# Reading an antibody interface against a Planctomycetales transport-associated protein

The starting design is an antibody Fv lying across a mostly helical patch, and the neighbouring loops, of a transport-associated protein from Planctomycetales. The target sequence may represent just one domain.

Target: MQTLEVTLEERIGVAADDNPYLNGQAISLDNTSQRVVVRGVVTSYYEKQMAQETLLRIDGVESVENHLEVMRRRAR

Starting design: VH: EVQLVESGGGLVKPGGSLKLSCAASGFTFEDYFMSWVRQTPEKRLEWVAMIEDIDSYPYYPDSVKGRFTISRDNAKNTLYLQMSSLRSEDTAMYYCARDLTPLYFQYWGQGTLVTVSA VL: DIQMTQSPASQSASLGESVTITCLASQTIYFFLAWYQQKPGKSPQLLIYAASNLADGVPSRFSGSGSGTKFSFKISSLQAEDFVSYYCQQAFTPPATFGGGTKLEIK

Backbone model:
């Protein structure tokens, strides 16, 4: 029995639920360019980069527009 | 061509201090996370510190936290590691690394040797 | 901290053979794994990042696979220069941690 092919949107949704660097972020797919746009708030530039790396690993994602805002928590 | 050149290693007694430098060239230094990684005499590799590109926020393992300080001077294209309260287990070859993305150490210098011995 | 268990510690092989090195993580690291080569007297060199992506300039005879907790590194058609040491490293979360290494020796 063949399994049904999983759409890119579904693969992104699964990755976002399963990966701590994407959980809670707003992710959208640009249908015209296979570009993923991510928005939200993270607390470090480390987390911002890790979100981008996670999205780029998804089969079918060719580019990422990273609009995550870094809002570092109080350092003391 | 990307080059990383460490300096400042040497022999120091336990409890002593040492400051390592890493001169960087061949790339836009301020755009990269940078790390220090050490290799012990037993050939174990240990990550020691990482510093972010934009706000220079540092990261450390518990083994060196409070004793080591990573810093960078983007105007001089130089990465630093200030070491204090040195212990014999800090004896290692210390490498400067440019991260590809955080914690993926793409380019490494040749290393500078730190020996902590009574 | 995430422990990385690398096996074997040493491996003998002949030119032209293929070898596989294994790395096990003490908890999931998803795909955040790197492989390094280290020649005697030299610093390590990144071969593979994100479990399976070849770093720039790395020959295609090197490959990596796996996700979660079990990862494999394969060298196909061994060349003389490949008989050196290899390390895995998790890049999922600080502190970054390395496997104990594998020394590859010519038979």
């Amino acid at each position: 029995m063949q399994t049904l092919e999983v759409t890119l949107e579904e693969r992104i949704g699964v990755a976002a639920d399963d990966n701590p660097y994407l959980n809670g972020q707003a992710i959208s797919l640009d249908n015209t360019s296979q570009r993923v746009v991510v928005r939200g708030v993270v607390t470090s530039y480390y987390e911002k980069q890790m979100a981008q790396e996670t999205l780029l690993r998804i089969d079918g994602v060719e580019s990422v527009e990273n609009h995550l805002e870094v809002m570092r928590r109080r350092a003391r | 061509e990307v080059q990383l050149v460490e300096s400042g290693g040497g022999l120091v007694k336990p409890g002593g201090s040492l400051k390592l430098s890493c001169a960087a060239s061949g790339f836009t230094f301020e755009d990269y996370f940078m790390s220090w990684v050490r290799q012990t005499p037993e050939k174990r590799l240990e990550w020691v510190a990482m510093i972010e590109d934009i706000d220079s926020y540092p990261y450390y393992p518990d083994s060196v936290k409070g004793r080591f300080t990573i810093s960078r001077d983007n105007a001089k294209n130089t990465l630093y590691l200030q070491m204090s309260s040195l212990r014999s287990e800090d004896t290692a070859m210390y490498y400067c690394a440019r991260d590809l993305t955080p914690l993926y150490f793409q380019y490494w210098g040749q290393g500078t040797l730190v020996t902590v011995s009574a | 901290d995430i422990q990385m268990t690398q096996s074997p510690a040493s491996q003998s092989a002949s030119l032209g053979e293929s070898v596989t090195i294994t790395c096990l993580a003490s908890q999931t690291i998803y795909f955040f794994l790197a492989w390094y080569q280290q020649k005697p007297g030299k610093s390590p060199q990144l071969l593979i990042y994100a479990a399976s992506n070849l770093a720039d300039g790395v020959p295609s005879r090197f490959s990596g696979s796996g996700s979660g907790t079990k990862f494999s590194f394969k060298i196909s058609s061994l060349q003389a220069e490949d008989f050196v040491s290899y390390y895995c490293q998790q890049a999922f979360t600080p502190p970054a941690t390395f496997g104990g290494g594998t020394k590859l020796e010519i038979k």

Binder residues carry H: or L: for the heavy or light chain, and target residues have no prefix. Numbering runs sequentially along each chain rather than following an antibody scheme.

The heavy chain gathers around Tyr45 and Tyr46 and forms salt bridges to Arg72, while its third loop reaches Gln49, Met50 and Glu53. The light chain covers the stretch from Asp18 to Tyr21, along with Tyr46, Met50, Thr54 and Arg57.

However believable they look, all structures and binding effects here are computed, not measured. Each mutant is compared with the template, meaning the best design up to that point.

## 1. Alanine in place of H:Pro102

This mutation is predicted to weaken binding. The proline, in CDR-H3, nestles against Tyr46, Gln49 and Met50. The mutant cannot be placed on the target reliably, so its contacts are unknown. Alanine offers less nonpolar surface and frees the backbone, and either could matter. Proline stays.

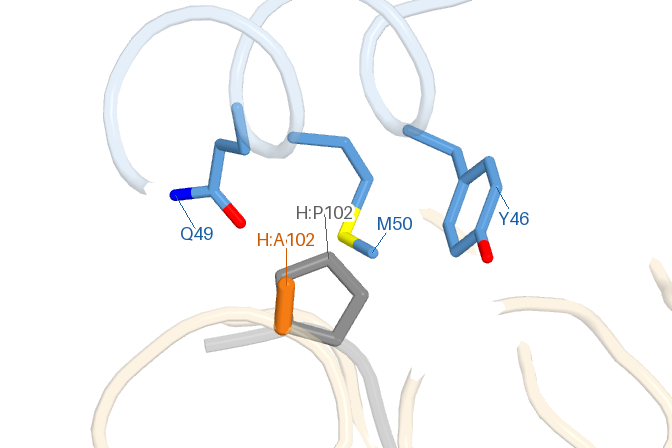
Alanine in place of H:Pro102, overlaid on the template's pose near Tyr46, Gln49 and Met50, with the old side chain gray, the new one orange and target residues blue. Throughout, dashed lines are the polar contacts of just the one model drawn; some don't hold up in repeat predictions, and the text doesn't count them.

## 2. Tyrosine in place of L:Asn53

Tyrosine here is predicted to strengthen binding. The asparagine in CDR-L2 only grazes Arg57, whereas the tyrosine rests against it. An aromatic ring suits arginine's flat, charged end and the carbon chain behind it, which probably explains the gain. This mutant becomes the template.

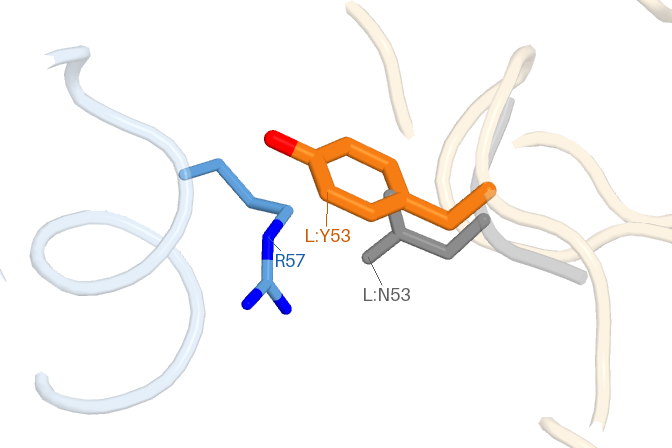
Tyrosine in place of L:Asn53, beside Arg57.

## 3. Valine in place of L:Pro95

Predicted binding strengthens, and the valine is carried forward. Neither residue at this CDR-L3 position keeps a lasting contact with the target, so the contacts do not explain the result. An indirect effect on the loop holding L:Phe92 and L:Pro94 is possible.

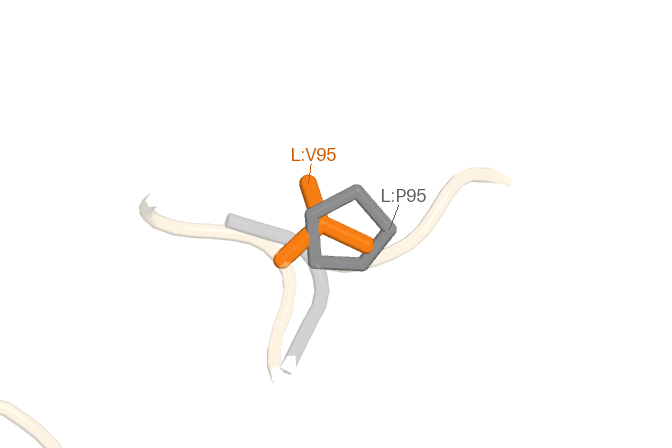
Valine in place of L:Pro95, with no target residue near enough to show.

## 4. Tyrosine in place of L:Phe32

The added hydroxyl is predicted to strengthen binding. Phenylalanine at this CDR-L1 position lies against Tyr21 and Met50. Tyrosine preserves that packing and adds hydrogen bonds to Asn19 and Thr54. The site seems to suit a nonpolar ring with a polar tip, linking the target's loop and helix. The template now includes L:Tyr32.

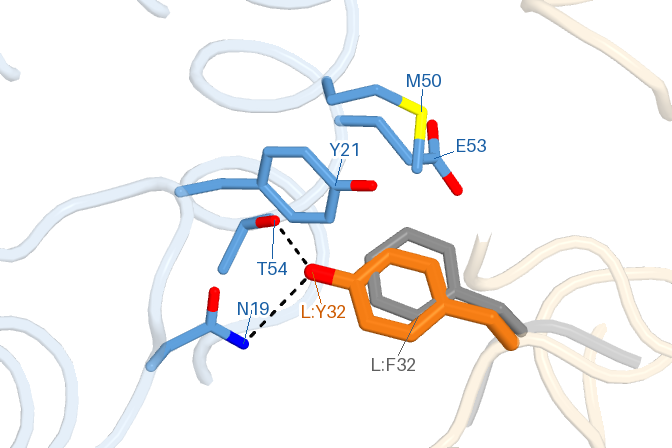
Tyrosine in place of L:Phe32, among Asn19, Tyr21, Met50, Glu53 and Thr54.

## 5. Isoleucine in place of L:Tyr32

Isoleucine is predicted to weaken binding greatly. It still meets Met50 but loses Tyr21 and the hydrogen bonds to Asn19 and Thr54. Nearby L:Tyr30 picks up contacts with Asp18 and Asn19, without making up the difference. Taken with the phenylalanine result, this suggests that hydrophobicity alone is insufficient: the ring supplies reach and the hydroxyl adds to it. Tyrosine is retained.

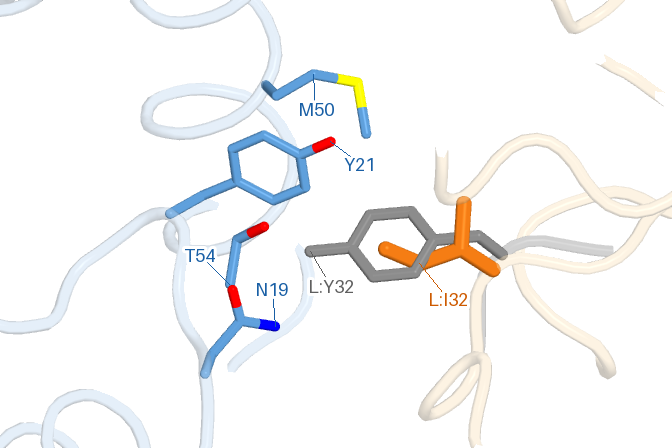
Isoleucine in place of L:Tyr32, with Asn19, Tyr21, Met50 and Thr54.

## 6. Lysine in place of L:Pro94

Predicted binding is essentially unchanged. Both residues lean on Tyr46 from CDR-L3. Lysine's carbon chain can plausibly stand in for the proline ring, and its charge finds no evident partner. The template keeps proline.

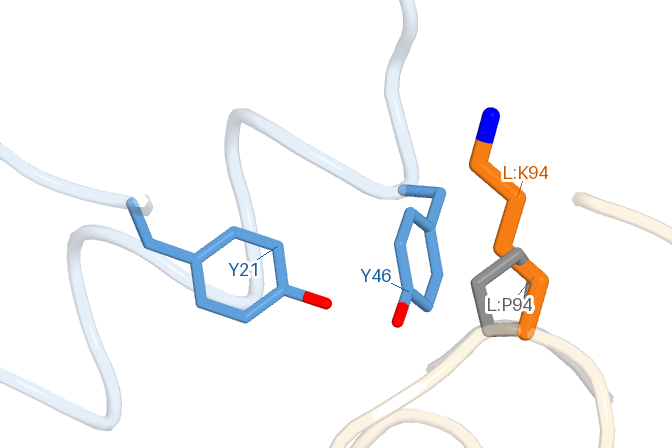
Lysine in place of L:Pro94, near Tyr21 and Tyr46.

## 7. Alanine in place of L:Tyr53

Removing this ring is predicted to weaken binding. Alanine hardly reaches Arg57, and a new hydrogen bond from L:Ser52 to that arginine does not compensate. Asparagine and alanine both make marginal contact and both trail tyrosine, which supports the idea that broad coverage of Arg57 is what helps. Tyrosine remains.

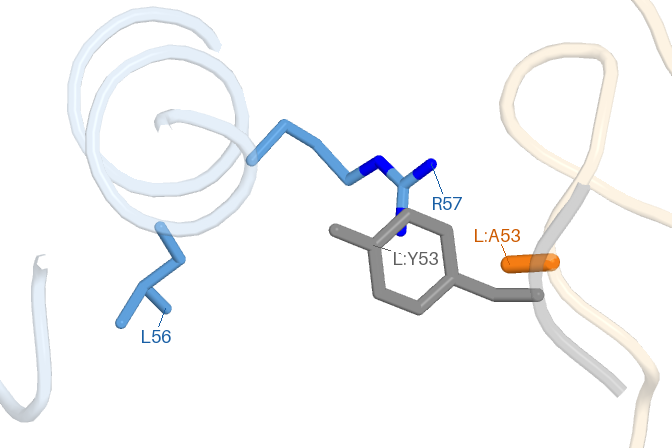
Alanine in place of L:Tyr53, near Leu56 and Arg57.

## 8. Arginine in place of L:Phe31

The prediction is weaker binding, so phenylalanine stays. Its ring sits against Thr54 and Arg57, while the arginine holds no consistent contact with the target. Lost packing is the likely cost, and putting a positive charge near Arg57 may add to it.

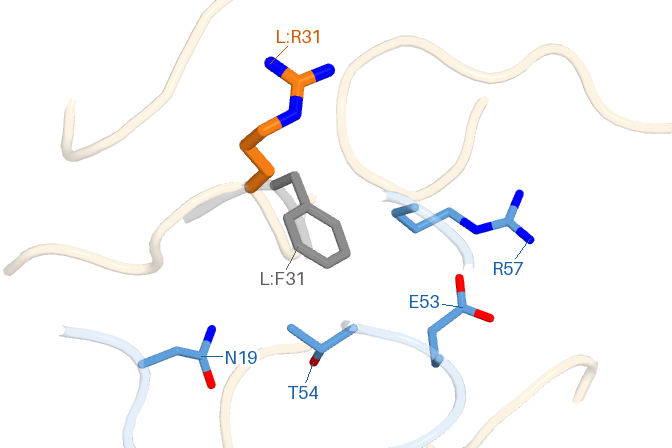
Arginine in place of L:Phe31, with Asn19, Glu53, Thr54 and Arg57.

## 9. Lysine in place of H:Ile54

This mutation is predicted to leave binding about where it is. Lysine takes over the CDR-H2 isoleucine's contact with Tyr45, though H:Glu52 loses its hydrogen bond to the Tyr45 backbone. The position appears to accept either a branched or a long carbon chain against the ring. The lysine is not adopted.

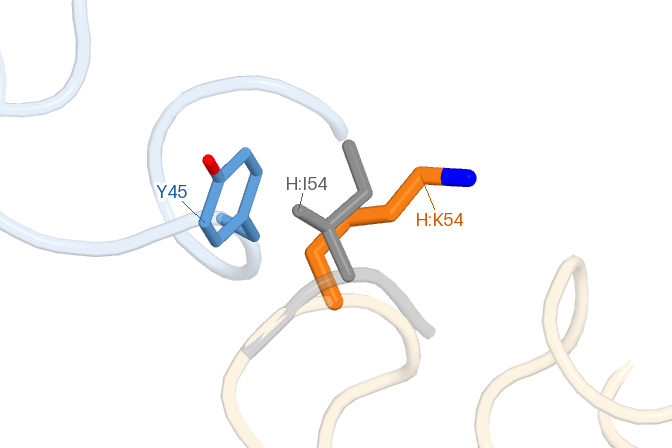
Lysine in place of H:Ile54, beside Tyr45.

## 10. Asparagine in place of H:Asp53

No appreciable change in binding is predicted. The aspartate in CDR-H2 only brushes Tyr45 and Gln49, and asparagine makes no persistent contact. With no salt bridge to the target at stake, removing the charge apparently costs little. The template is unchanged.

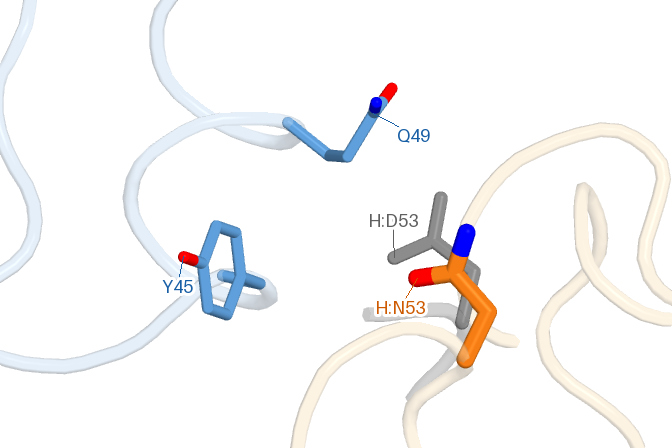
Asparagine in place of H:Asp53, near Tyr45 and Gln49.

## 11. Isoleucine in place of H:Tyr57

Binding is predicted to hold roughly steady. The tyrosine lies along Arg72, and isoleucine only skims it. A ring against an arginine is therefore not always important. Perhaps this one is dispensable because H:Glu52 and H:Asp55 already engage Arg72 through salt bridges. Tyrosine stays by default.

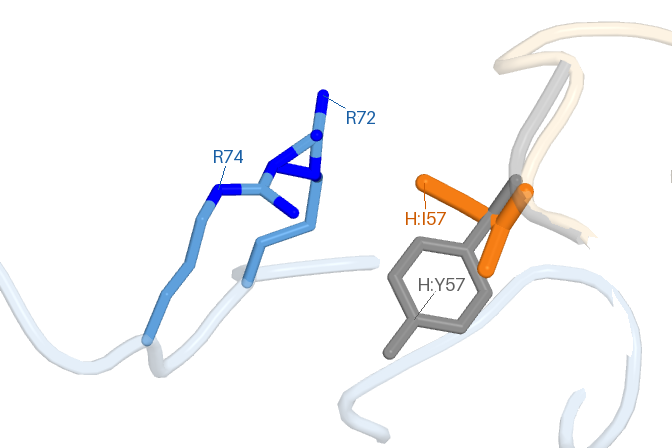
Isoleucine in place of H:Tyr57, with Arg72 and Arg74.

## 12. Serine in place of H:Thr101

Serine makes little difference to predicted binding. In the current template this CDR-H3 threonine has only a glancing contact with Glu53, as does serine, while H:Tyr104 settles against Glu53 in the mutant. The threonine's methyl group seems to contribute little. The mutation is not carried forward.

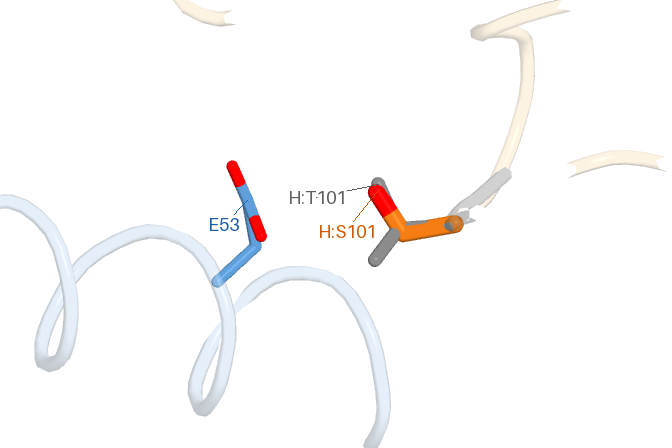
Serine in place of H:Thr101, beside Glu53.

## 13. Arginine in place of H:Tyr104

Again, predicted binding stays about level. The tyrosine just reaches Glu53, whereas the arginine lightly touches Tyr46 and forms no salt bridge to the glutamate.

Elsewhere in CDR-H3, H:Leu100 takes over the contacts with Tyr46, Gln49 and Met50 from H:Pro102. This hints that covering the patch with something nonpolar matters more than which residue does it. The template keeps tyrosine.

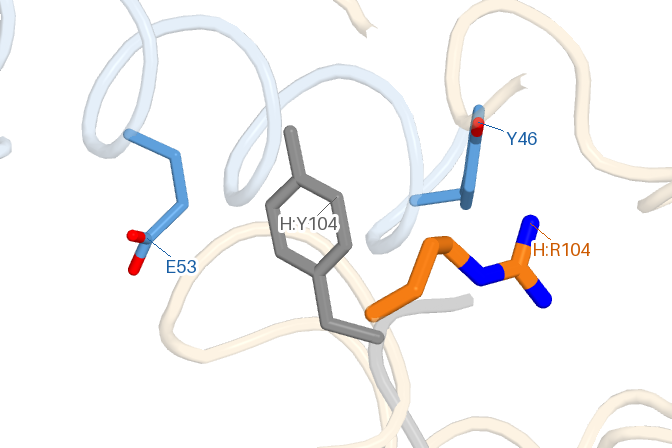
Arginine in place of H:Tyr104, with Tyr46 and Glu53.

## 14. Arginine in place of L:Tyr30

A large weakening of binding is predicted. This CDR-L1 tyrosine hydrogen-bonds to the backbone of Asp18 and rests on Pro20. Arginine loses both interactions and contacts Asn19 instead, with no salt bridge to Asp18. A rigid ring that fits against proline while presenting a hydroxyl probably suits this loop better than a flexible charge. Tyrosine is kept.

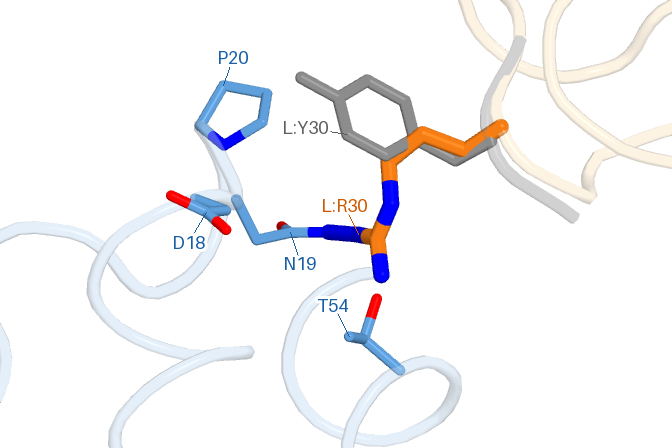
Arginine in place of L:Tyr30, among Asp18, Asn19, Pro20 and Thr54.

## 15. Glycine in place of L:Tyr49

Glycine is predicted to weaken binding sharply. This framework tyrosine makes only faint contact with Glu53 and Arg57, and glycine makes none that lasts, but the changes spread further. L:Tyr30 loses its hydrogen bond to the Asp18 backbone, L:Phe92 loses its backbone hydrogen bond to Tyr46, and H:Phe33 slips off Gln49.

New hydrogen bonds, from L:Tyr53 to the Arg57 backbone and from the L:Thr93 backbone to Tyr46, do not offset this. The framework ring probably supports the surrounding loops, a role its direct contacts understate. It stays.

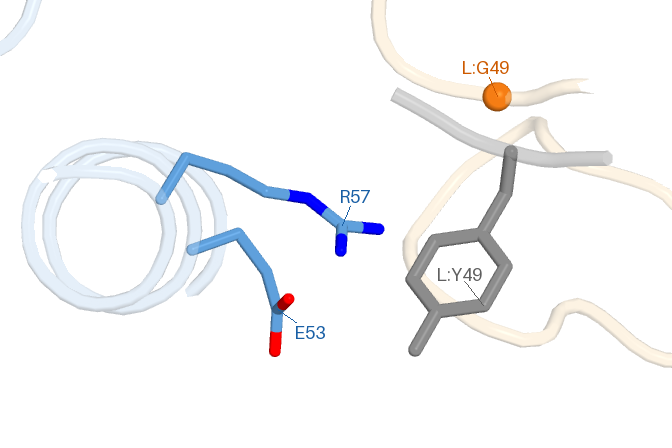
Glycine in place of L:Tyr49, near Glu53 and Arg57.

## The final design and what the target wants

The best design carries three mutations: tyrosine in place of L:Phe32, tyrosine in place of L:Asn53 and valine in place of L:Pro95. It is predicted to bind much more strongly than the starting design, with moderate confidence in the modelled interface.

Final design: VH: EVQLVESGGGLVKPGGSLKLSCAASGFTFEDYFMSWVRQTPEKRLEWVAMIEDIDSYPYYPDSVKGRFTISRDNAKNTLYLQMSSLRSEDTAMYYCARDLTPLYFQYWGQGTLVTVSA VL: DIQMTQSPASQSASLGESVTITCLASQTIYFYLAWYQQKPGKSPQLLIYAASYLADGVPSRFSGSGSGTKFSFKISSLQAEDFVSYYCQQAFTPVATFGGGTKLEIK

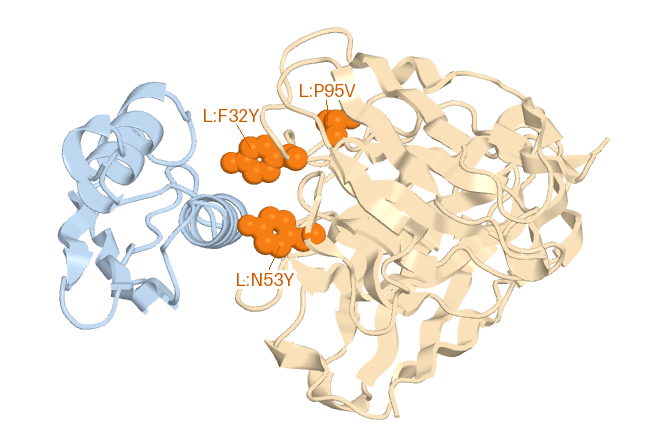
The whole final complex, with the target pale blue, the binder pale orange and side chains that differ from the start shown as orange spheres.

The predictions favor aromatic side chains across the light chain's face. Tyrosine at L:30 fits Asp18 and Pro20, and tyrosine at L:32 combines packing against Tyr21 and Met50 with hydrogen bonds to Asn19 and Thr54. Arg57 is best served by the rings of L:Phe31 and L:Tyr53. L:Tyr49 is worth keeping, probably as support, and valine is preferred to proline at L:95 for reasons that remain unclear.

On the heavy chain, the predictions favor nonpolar cover for Tyr46, Gln49 and Met50, supplied here by H:Pro102. H:Phe33, H:Met50, H:Tyr59 and L:Phe92 also surround Tyr46, and the acidic H:Glu52 and H:Asp55 pair with Arg72, though none of these is tested by mutation. Positions H:53, H:54, H:57, H:101, H:104 and L:94 each tolerate the one substitution tried, without a gain.

The changes to avoid, on these predictions, are arginine at L:30 or L:31, a smaller side chain at L:32, L:49 or L:53, and alanine at H:102.